Target, a dimethylamine monooxygenase subunit DmmA-like C-terminal domain-containing protein from Brevibacillus: MQKQRCVLLVDAAGEPASHELRKQLSESNLPFEVHHVGKGSLGQPGLAELLSNQQIGTYLYVYTAWDLQKPLLRLAEEAGFSDDEMECRGFGPMSKQVYCSACQEMNEVQQELELFCDFCGIHLTVSDHFSKRLQAYLGYTSIQ

Starting binder, a nanobody: EVQLVESGGGLVQAGGSLRLSCVASGITLSGRDMAWYRQPPGNERDWVATIFDSSTLYADSVKGRFTVSRDNAKNTLYLQMNSLEPEDTATYYCWDMENKIWGQGTLVTVSS

Backbone model:
Amino acid sequence: MQKQRCVLLVDAAGEPASHELRKQLSESNLPFEVHHVGKGSLGQPGLAELLSNQQIGTYLYVYTAWDLQKPLLRLAEEAGFSDDEMECRGFGPMSKQVYCSACQEMNEVQQELELFCDFCGIHLTVSDHFSKRLQAYLGYTSIQ
Amino acid sequence: EVQLVESGGGLVQAGGSLRLSCVASGITLSGRDMAWYRQPPGNERDWVATIFDSSTLYADSVKGRFTVSRDNAKNTLYLQMNSLEPEDTATYYCWDMENKIWGQGTLVTVSS
Repeated sequence: MQKQRCVLLVDAAGEPASHELRKQLSESNLPFEVHHVGKGSLGQPGLAELLSNQQIGTYLYVYTAWDLQKPLLRLAEEAGFSDDEMECRGFGPMSKQVYCSACQEMNEVQQELELFCDFCGIHLTVSDHFSKRLQAYLGYTSIQ
Repeated sequence: EVQLVESGGGLVQAGGSLRLSCVASGITLSGRDMAWYRQPPGNERDWVATIFDSSTLYADSVKGRFTVSRDNAKNTLYLQMNSLEPEDTATYYCWDMENKIWGQGTLVTVSS
């Protein structure tokens, strides 16, 4: 599908990659506009209205932190964008919550399978099981 | 208001077995994330086991000897302790992970 124009949705996490994208679009003579978004944008009608008013041939780039990807994709789909009409890229850490078995405080890790608890300093192994009630994994102690 | 009451502790010889109970009131235990901890005399409270809705995790020191279960009809969490060793001597507590509530504890003494 040939792109007629582009719209970029960008947050702080996606900003560095968006500069390279803007350069590529300019070199290809593709018109584009950039909209800076955040979690507050999700509750405002202006973003949904912007996406719904786009013309046929508009290609959407969503370059944001991972936690904004799914909500923004949902807004784009509701506005009529198909998978063929957009590119979504997540940036920054994909964090998960880890409940410390020793001191019962929540910790945050990215992809690590082990950590030292930020609160009590004990070495934890991250469980495979995710608790829906806690919205967290268990960080448990393992003898060596 | 939520209360957890442990019972079933006592004096037992090494190699013996004991079953601890934790009766909950003010909450329904079914599907709730619960844990057992123990505090040896003069020491910190140590994690023993956690039971989730569909799985259970055990500390390495008790794996294969201890089993956590629950009886939803009695609103009771159990800790079955087999092959007890003197190192298992401690006050045992149940813990409601979501509400952050401790039971009063029940003492287990394992003699050699």

The site spans the target's strand residues Tyr99, Gln104, Leu138 and Tyr140 and loop residues including Ser101, His129, Ser131, Arg133, Leu134 and Ile143. The nanobody meets it with all three CDR loops and part of its framework. Numbering runs sequentially along each chain rather than following an antibody scheme. All structures and binding outcomes here come from a model, not from measurement. The starting binder is the first lead.

## Round 1: position 97

What does p.Met97Arg do in CDR3, where the binder's methionine rests against the target's Tyr99 and Leu134?

Result: Computed binding drops sharply, and the starting design stays. The model cannot place the variant with confidence. A charged side chain probably suits this aromatic and aliphatic patch poorly.

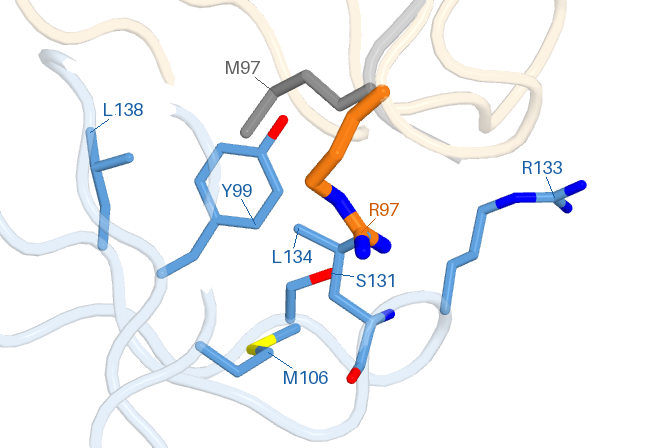
p.Met97Arg laid onto the earlier pose near target Tyr99 and Leu134, with the old side chain gray, the new one orange and target residues blue. Throughout, dashed lines are the polar contacts of just the one model drawn; only those that persist from model to model count as bonds in the text.

## Round 2: positions 52 and 57

In CDR2, Phe52 lies against the target's His129, Ser131 and Leu138, and Leu57 also touches Leu138. How does p.Phe52Leu/p.Leu57Tyr fare?

Result: The variant is expected to be a stronger binder and becomes the current lead. Leu52 keeps only His129. Tyr57 spreads over the target's Ser127, Leu138 and Tyr140 and hydrogen-bonds to Asp128 and the His129 backbone. Its ring and hydroxyl plausibly drive the gain, though neither swap is tested alone.

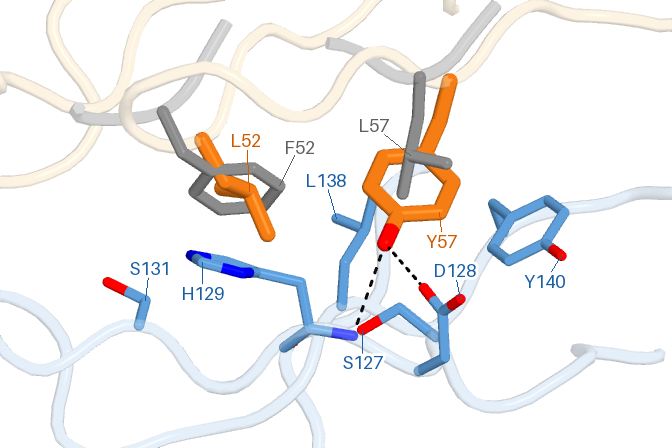
p.Phe52Leu/p.Leu57Tyr beside target Asp128, His129, Leu138 and Tyr140.

## Round 3: positions 33 and 50

Asp33 in CDR1 hydrogen-bonds to the target's Ser131 and touches Leu134, while Thr50 in CDR2 meets Leu138. What follows from p.Asp33Gln/p.Thr50Gln?

Result: By the model, the variant is far less likely to bind, and it is dropped. No reliable pose emerges. Losing the acid near the target's Arg133 could matter, as could crowding Leu138 with a longer polar side chain.

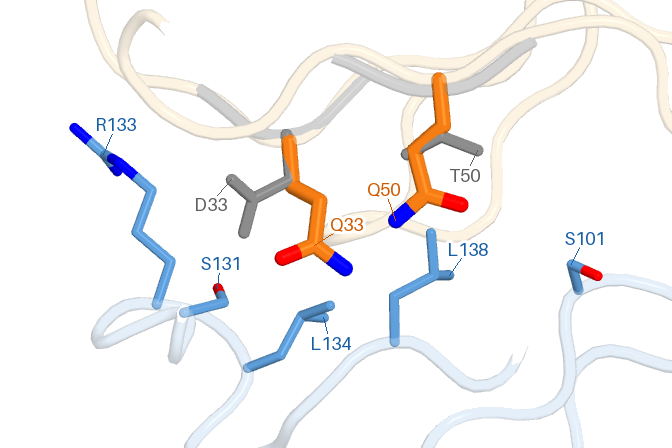
p.Asp33Gln/p.Thr50Gln laid onto the earlier pose near target Ser131, Leu134 and Leu138.

## Round 4: positions 52 and 57

Leu52 touches the target's His129, and Tyr57 covers Ser127, Leu138 and Tyr140 while bonding to Asp128 and His129. What happens with p.Leu52Asn/p.Tyr57Asn?

Result: Computed binding goes down steeply, so the current lead stands. The variant's placement is uncertain. Small amides can form hydrogen bonds but probably cannot replace the nonpolar surface of leucine and tyrosine.

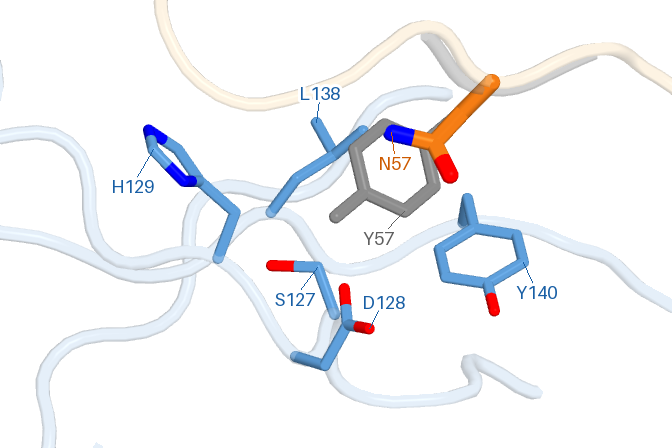
p.Tyr57Asn laid onto the earlier pose near target Asp128, His129, Leu138 and Tyr140.

## Round 5: positions 55 and 95

Ser55 in CDR2 touches and hydrogen-bonds to the target's His129. Trp95 in CDR3 bonds to Tyr99 and leans on Gln104. What comes of p.Ser55Asn/p.Trp95Phe?

Result: Computed binding goes up, and both swaps join the current lead. Asn55 preserves the His129 contacts. Phe95 stays against Gln104 but loses the bond to Tyr99, which now bonds to the backbone of the binder's Met97. The binder's Lys100 also bonds to the target's Gln104 backbone. The smaller ring may let CDR3 settle closer, but the two swaps' effects cannot be separated.

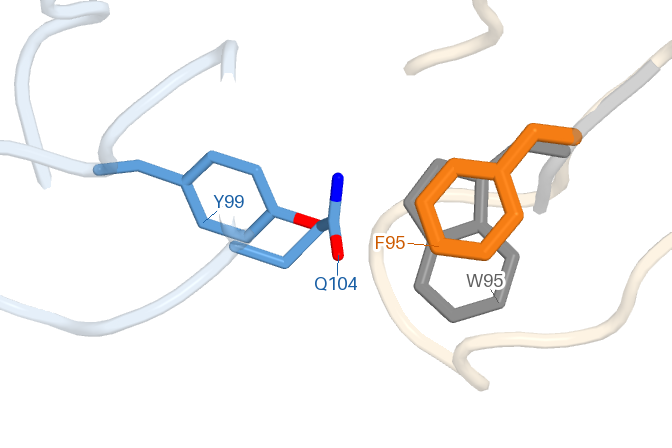
p.Trp95Phe beside target Tyr99 and Gln104.

## Round 6: position 52

Leu52 now touches the target's His129 and Ser131. What is the effect of p.Leu52Trp?

Result: The model makes this variant more likely to bind, and it takes over as the current lead. Trp52 contacts the target's Tyr99, Ser131, Leu134, Ala136, Tyr137 and Leu138 and hydrogen-bonds to the backbones of His129 and Ala136. The binder's Met97 gives up Leu134, while its Glu98 picks it up. The gain belongs to this one swap, probably because the indole fills a largely nonpolar hollow that leucine leaves open.

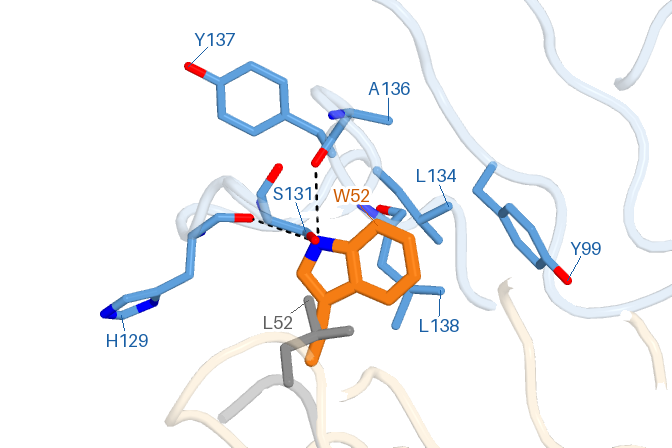
p.Leu52Trp among target Tyr99, His129, Leu134, Ala136 and Leu138.

## Round 7: positions 31 and 100

Gly31 in CDR1 only grazes the target's Arg133, and Lys100 in CDR3 bonds to the Gln104 backbone. How does p.Gly31Asp/p.Lys100Gly compare?

Result: A weaker binder is expected, and neither swap is kept. Asp31 forms a salt bridge with Arg133, but Gly100 has no lasting contact, and the bond from the binder's Met97 backbone to the target's Tyr99 disappears. A looser CDR3 may outweigh the new charge pair, or position 31 may need glycine's flexibility.

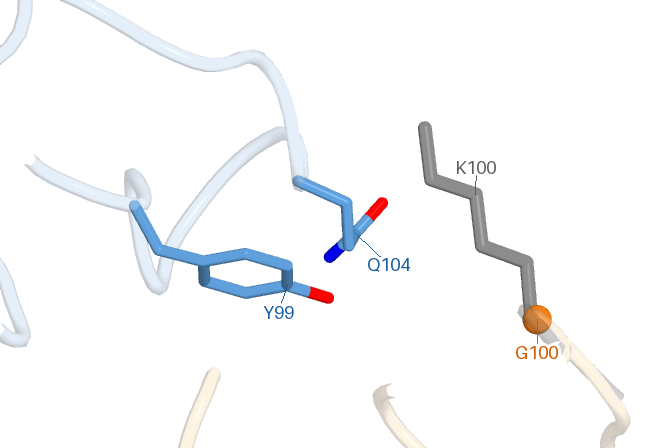
p.Lys100Gly beside target Tyr99 and Gln104.

## Round 8: positions 50 and 98

Thr50 meets the target's Leu138, and Glu98 in CDR3 lies against Arg133 and Leu134, forming a salt bridge with the arginine. What does p.Thr50Leu/p.Glu98Trp change?

Result: Computed binding goes down, leaving the current lead in place. Both new residues touch the same partners, but the salt bridge is gone, as is the bond from the binder's Trp52 to the target's Ala136 backbone. Added bulk and a few contacts gained elsewhere apparently do not repay these losses.

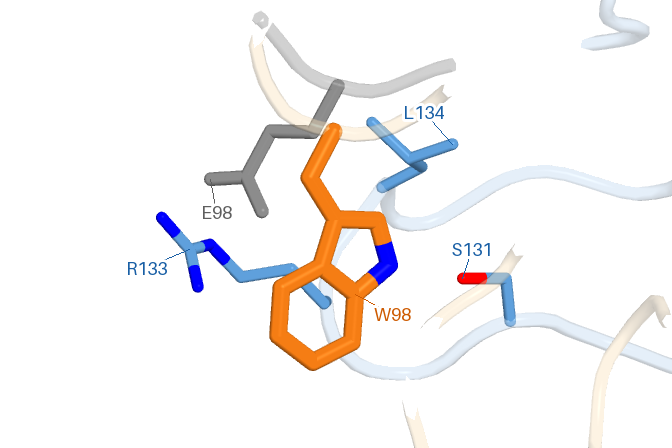
p.Glu98Trp beside target Arg133 and Leu134.

## Round 9: positions 33 and 55

Asp33 bonds to the target's Ser131 and touches Leu134, while Asn55 touches and bonds to His129. Where does p.Asp33Glu/p.Asn55Pro lead?

Result: Computed binding is essentially unchanged, and the current lead is retained. Glu33 keeps the old contacts and adds a salt bridge to Arg133. Pro55 still touches His129 without bonding to it, and the binder's Tyr57 loses its bond to that residue's backbone. Gains and losses may cancel.

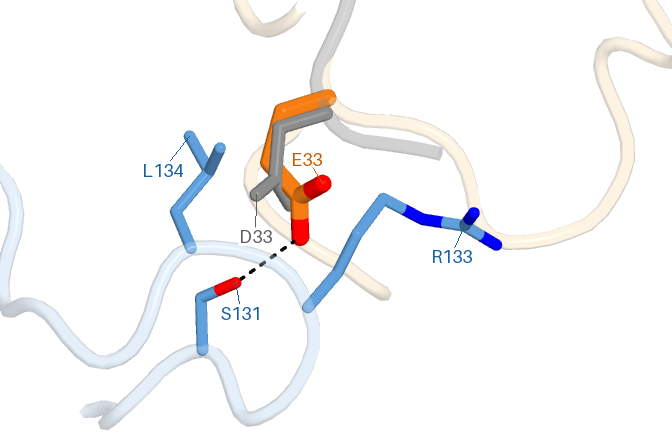
p.Asp33Glu beside target Ser131, Arg133 and Leu134.

## Round 10: positions 33 and 97

Asp33 engages the target's Ser131 and Leu134, and Met97 holds Tyr99 through side-chain contact and a backbone hydrogen bond. What about p.Asp33Phe/p.Met97Glu?

Result: This variant is expected to be a much weaker binder and is set aside. The model finds no dependable arrangement. Phenylalanine cannot hydrogen-bond to Ser131, and glutamate brings charge to the Tyr99 patch, so either could be responsible.

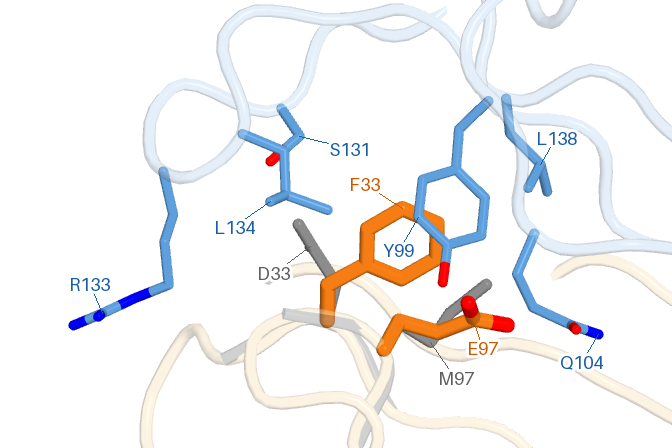
p.Asp33Phe/p.Met97Glu laid onto the earlier pose near target Tyr99, Ser131 and Leu134.

## Round 11: positions 31 and 100

With Gly31 just brushing the target's Arg133 and Lys100 bonded to the Gln104 backbone, what does p.Gly31Pro/p.Lys100Leu do?

Result: Computed binding falls a long way, and the current lead stays. Pro31 rests against Arg133, and Leu100 touches Gln104 without the hydrogen bond. These modest contact changes do not explain so large a drop, though proline may strain CDR1.

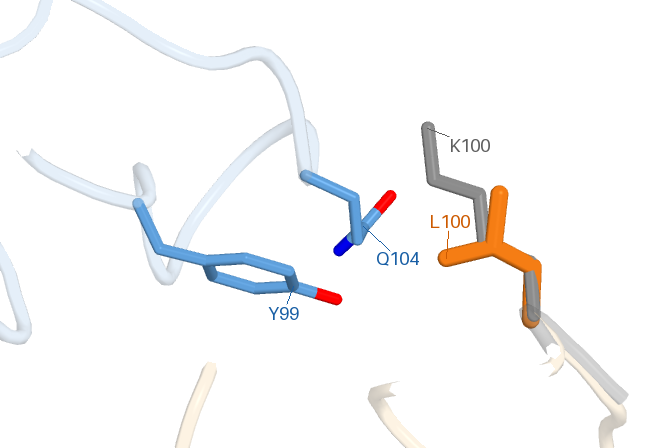
p.Lys100Leu beside target Tyr99 and Gln104.

## Round 12: position 97

Met97 lies against the target's Tyr99 and bonds to it through the backbone. What is the outcome of p.Met97Asn?

Result: The variant is much less likely to bind, by the model, and is not kept. Its pose is unresolved. Asparagine is neutral, so charge alone cannot account for the losses at this position. Together with arginine and glutamate, it suggests a need for methionine's flexible, nonpolar side chain.

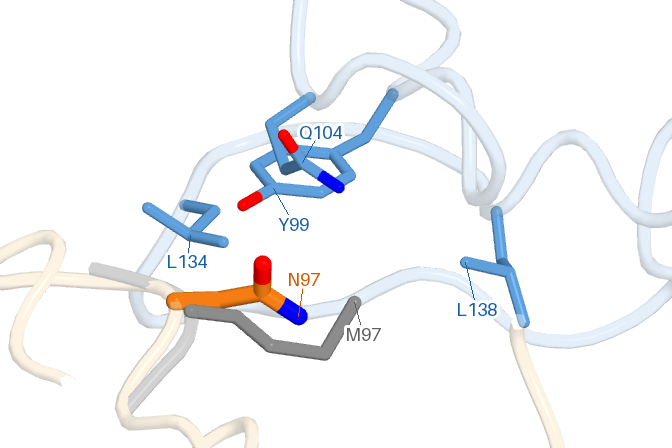
p.Met97Asn laid onto the earlier pose near target Tyr99 and Leu134.

## Round 13: position 55

Asn55 touches and hydrogen-bonds to the target's His129. How does p.Asn55Gln fare?

Result: The model finds it about as likely to bind, and Asn55 stays. Gln55 keeps the contact with His129 but not the bond. As with proline, this suggests that the bond contributes little.

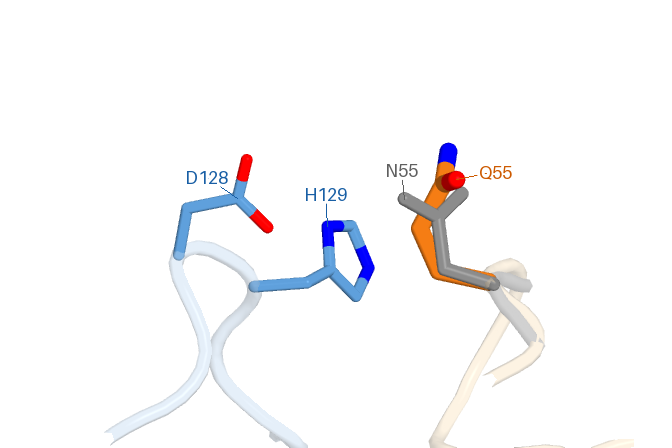
p.Asn55Gln beside target Asp128 and His129.

## Round 14: positions 31 and 53

Gly31 skims the target's Arg133, and Asp53 in CDR2 touches Ser131. What follows from p.Gly31Asp/p.Asp53Lys?

Result: A far weaker binder is predicted, and the current lead is unchanged. No trustworthy pose is found. Asp31 still allowed a pose in round 7, so suspicion falls on Lys53, which puts positive charge near the target's Lys132 and Arg133. That swap is not tested alone.

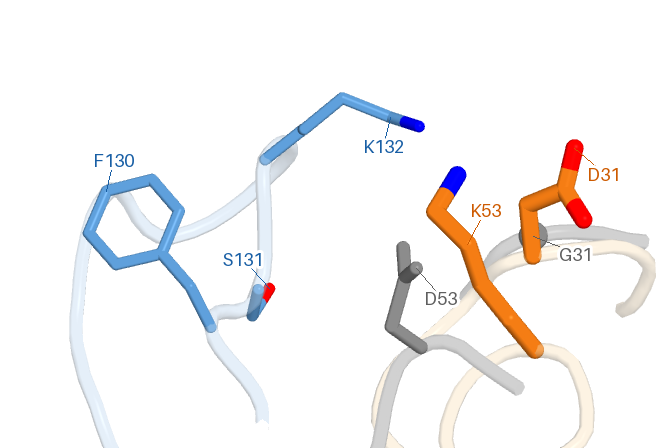
p.Gly31Asp/p.Asp53Lys laid onto the earlier pose near target Phe130, Ser131 and Lys132.

## Round 15: positions 52 and 57

Trp52 fills the target's hollow around Leu134 and Leu138, bonding to the His129 and Ala136 backbones. Tyr57 covers Leu138 and Tyr140 and bonds to Asp128 and His129. What happens with p.Trp52Phe/p.Tyr57Ser?

Result: Computed binding declines, and both swaps are discarded. Phe52 occupies much of the hollow but makes no backbone bonds, and Ser57 retains only a bond to His129. Lost hydrogen bonds and the missing ring at 57 probably both contribute.

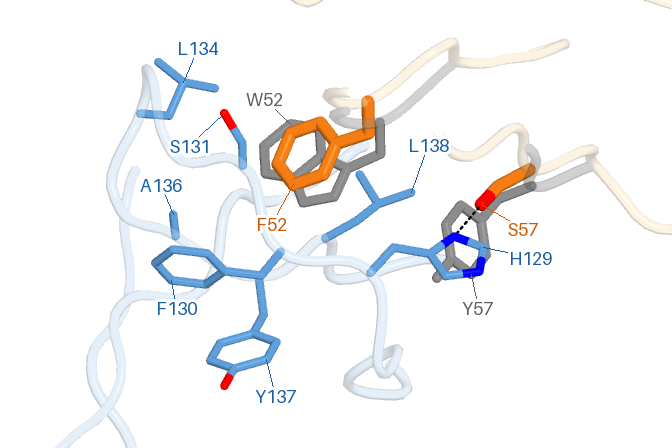
p.Trp52Phe/p.Tyr57Ser near target His129, Leu134, Ala136 and Leu138.

## Round 16: positions 52 and 95

Trp52 reaches the target's Tyr99, Leu134 and Leu138 and bonds to nearby backbone, while Phe95 leans on Gln104. What comes of p.Trp52Leu/p.Phe95Ser?

Result: The variant is expected to bind much more weakly, so the current lead holds. Leu52 retreats to His129 and Ser131. Ser95 hardly reaches Gln104, which also loses its bond to the binder's Tyr37. This undoes round 6, and the larger loss suggests that the ring at 95 matters too.

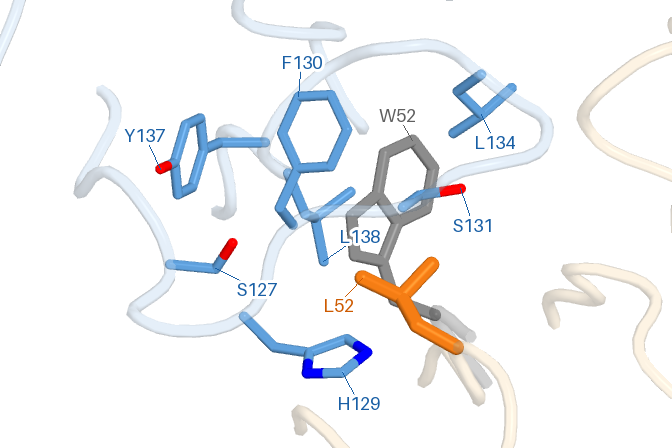
p.Trp52Leu near target His129, Ser131, Leu134 and Leu138.

## The overall best design

The best design comes from round 6 and carries p.Phe52Trp/p.Ser55Asn/p.Leu57Tyr/p.Trp95Phe. It is expected to be a much stronger binder than the start, although its modelled interface is only moderately confident.

Final sequence: EVQLVESGGGLVQAGGSLRLSCVASGITLSGRDMAWYRQPPGNERDWVATIWDSNTYYADSVKGRFTVSRDNAKNTLYLQMNSLEPEDTATYYCFDMENKIWGQGTLVTVSS

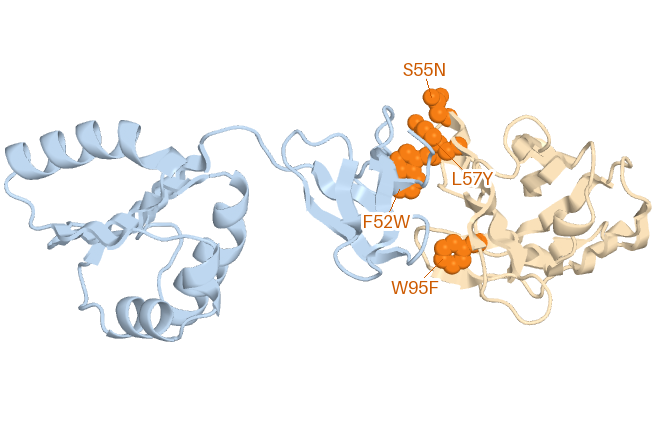
The final complex, with the target pale blue, the binder pale orange and the side chains that differ from the start as orange spheres.

## What this target wants

The predictions favor large CDR2 aromatics that also form hydrogen bonds: tryptophan at 52 for the hollow around the target's Leu134, Ala136 and Leu138, and tyrosine at 57 to span Asp128 to Tyr140. In CDR3 they favor nonpolar Met97 against the target's Tyr99 and a ring at 95 against Gln104. Single swaps support Trp52 and Met97, while the other preferences rest on paired swaps.

Around this core, the model favors acids at binder positions 33, 53 and 98, near the target's Ser131 to Arg133 loop, along with Gly31, a compact Thr50 and the hydrogen bond from Lys100. Position 55 appears tolerant. Framework residues Tyr37, Trp47 and Asp60 contact the target's Ser101, Tyr140 and Ile143, respectively, but are never varied.

The predictions argue against polar or charged side chains at 97, small polar replacements for the rings at 52, 57 and 95, and probably positive charge at 53. An extra salt bridge to the target's Arg133 brings no net predicted gain in either pairing where it forms.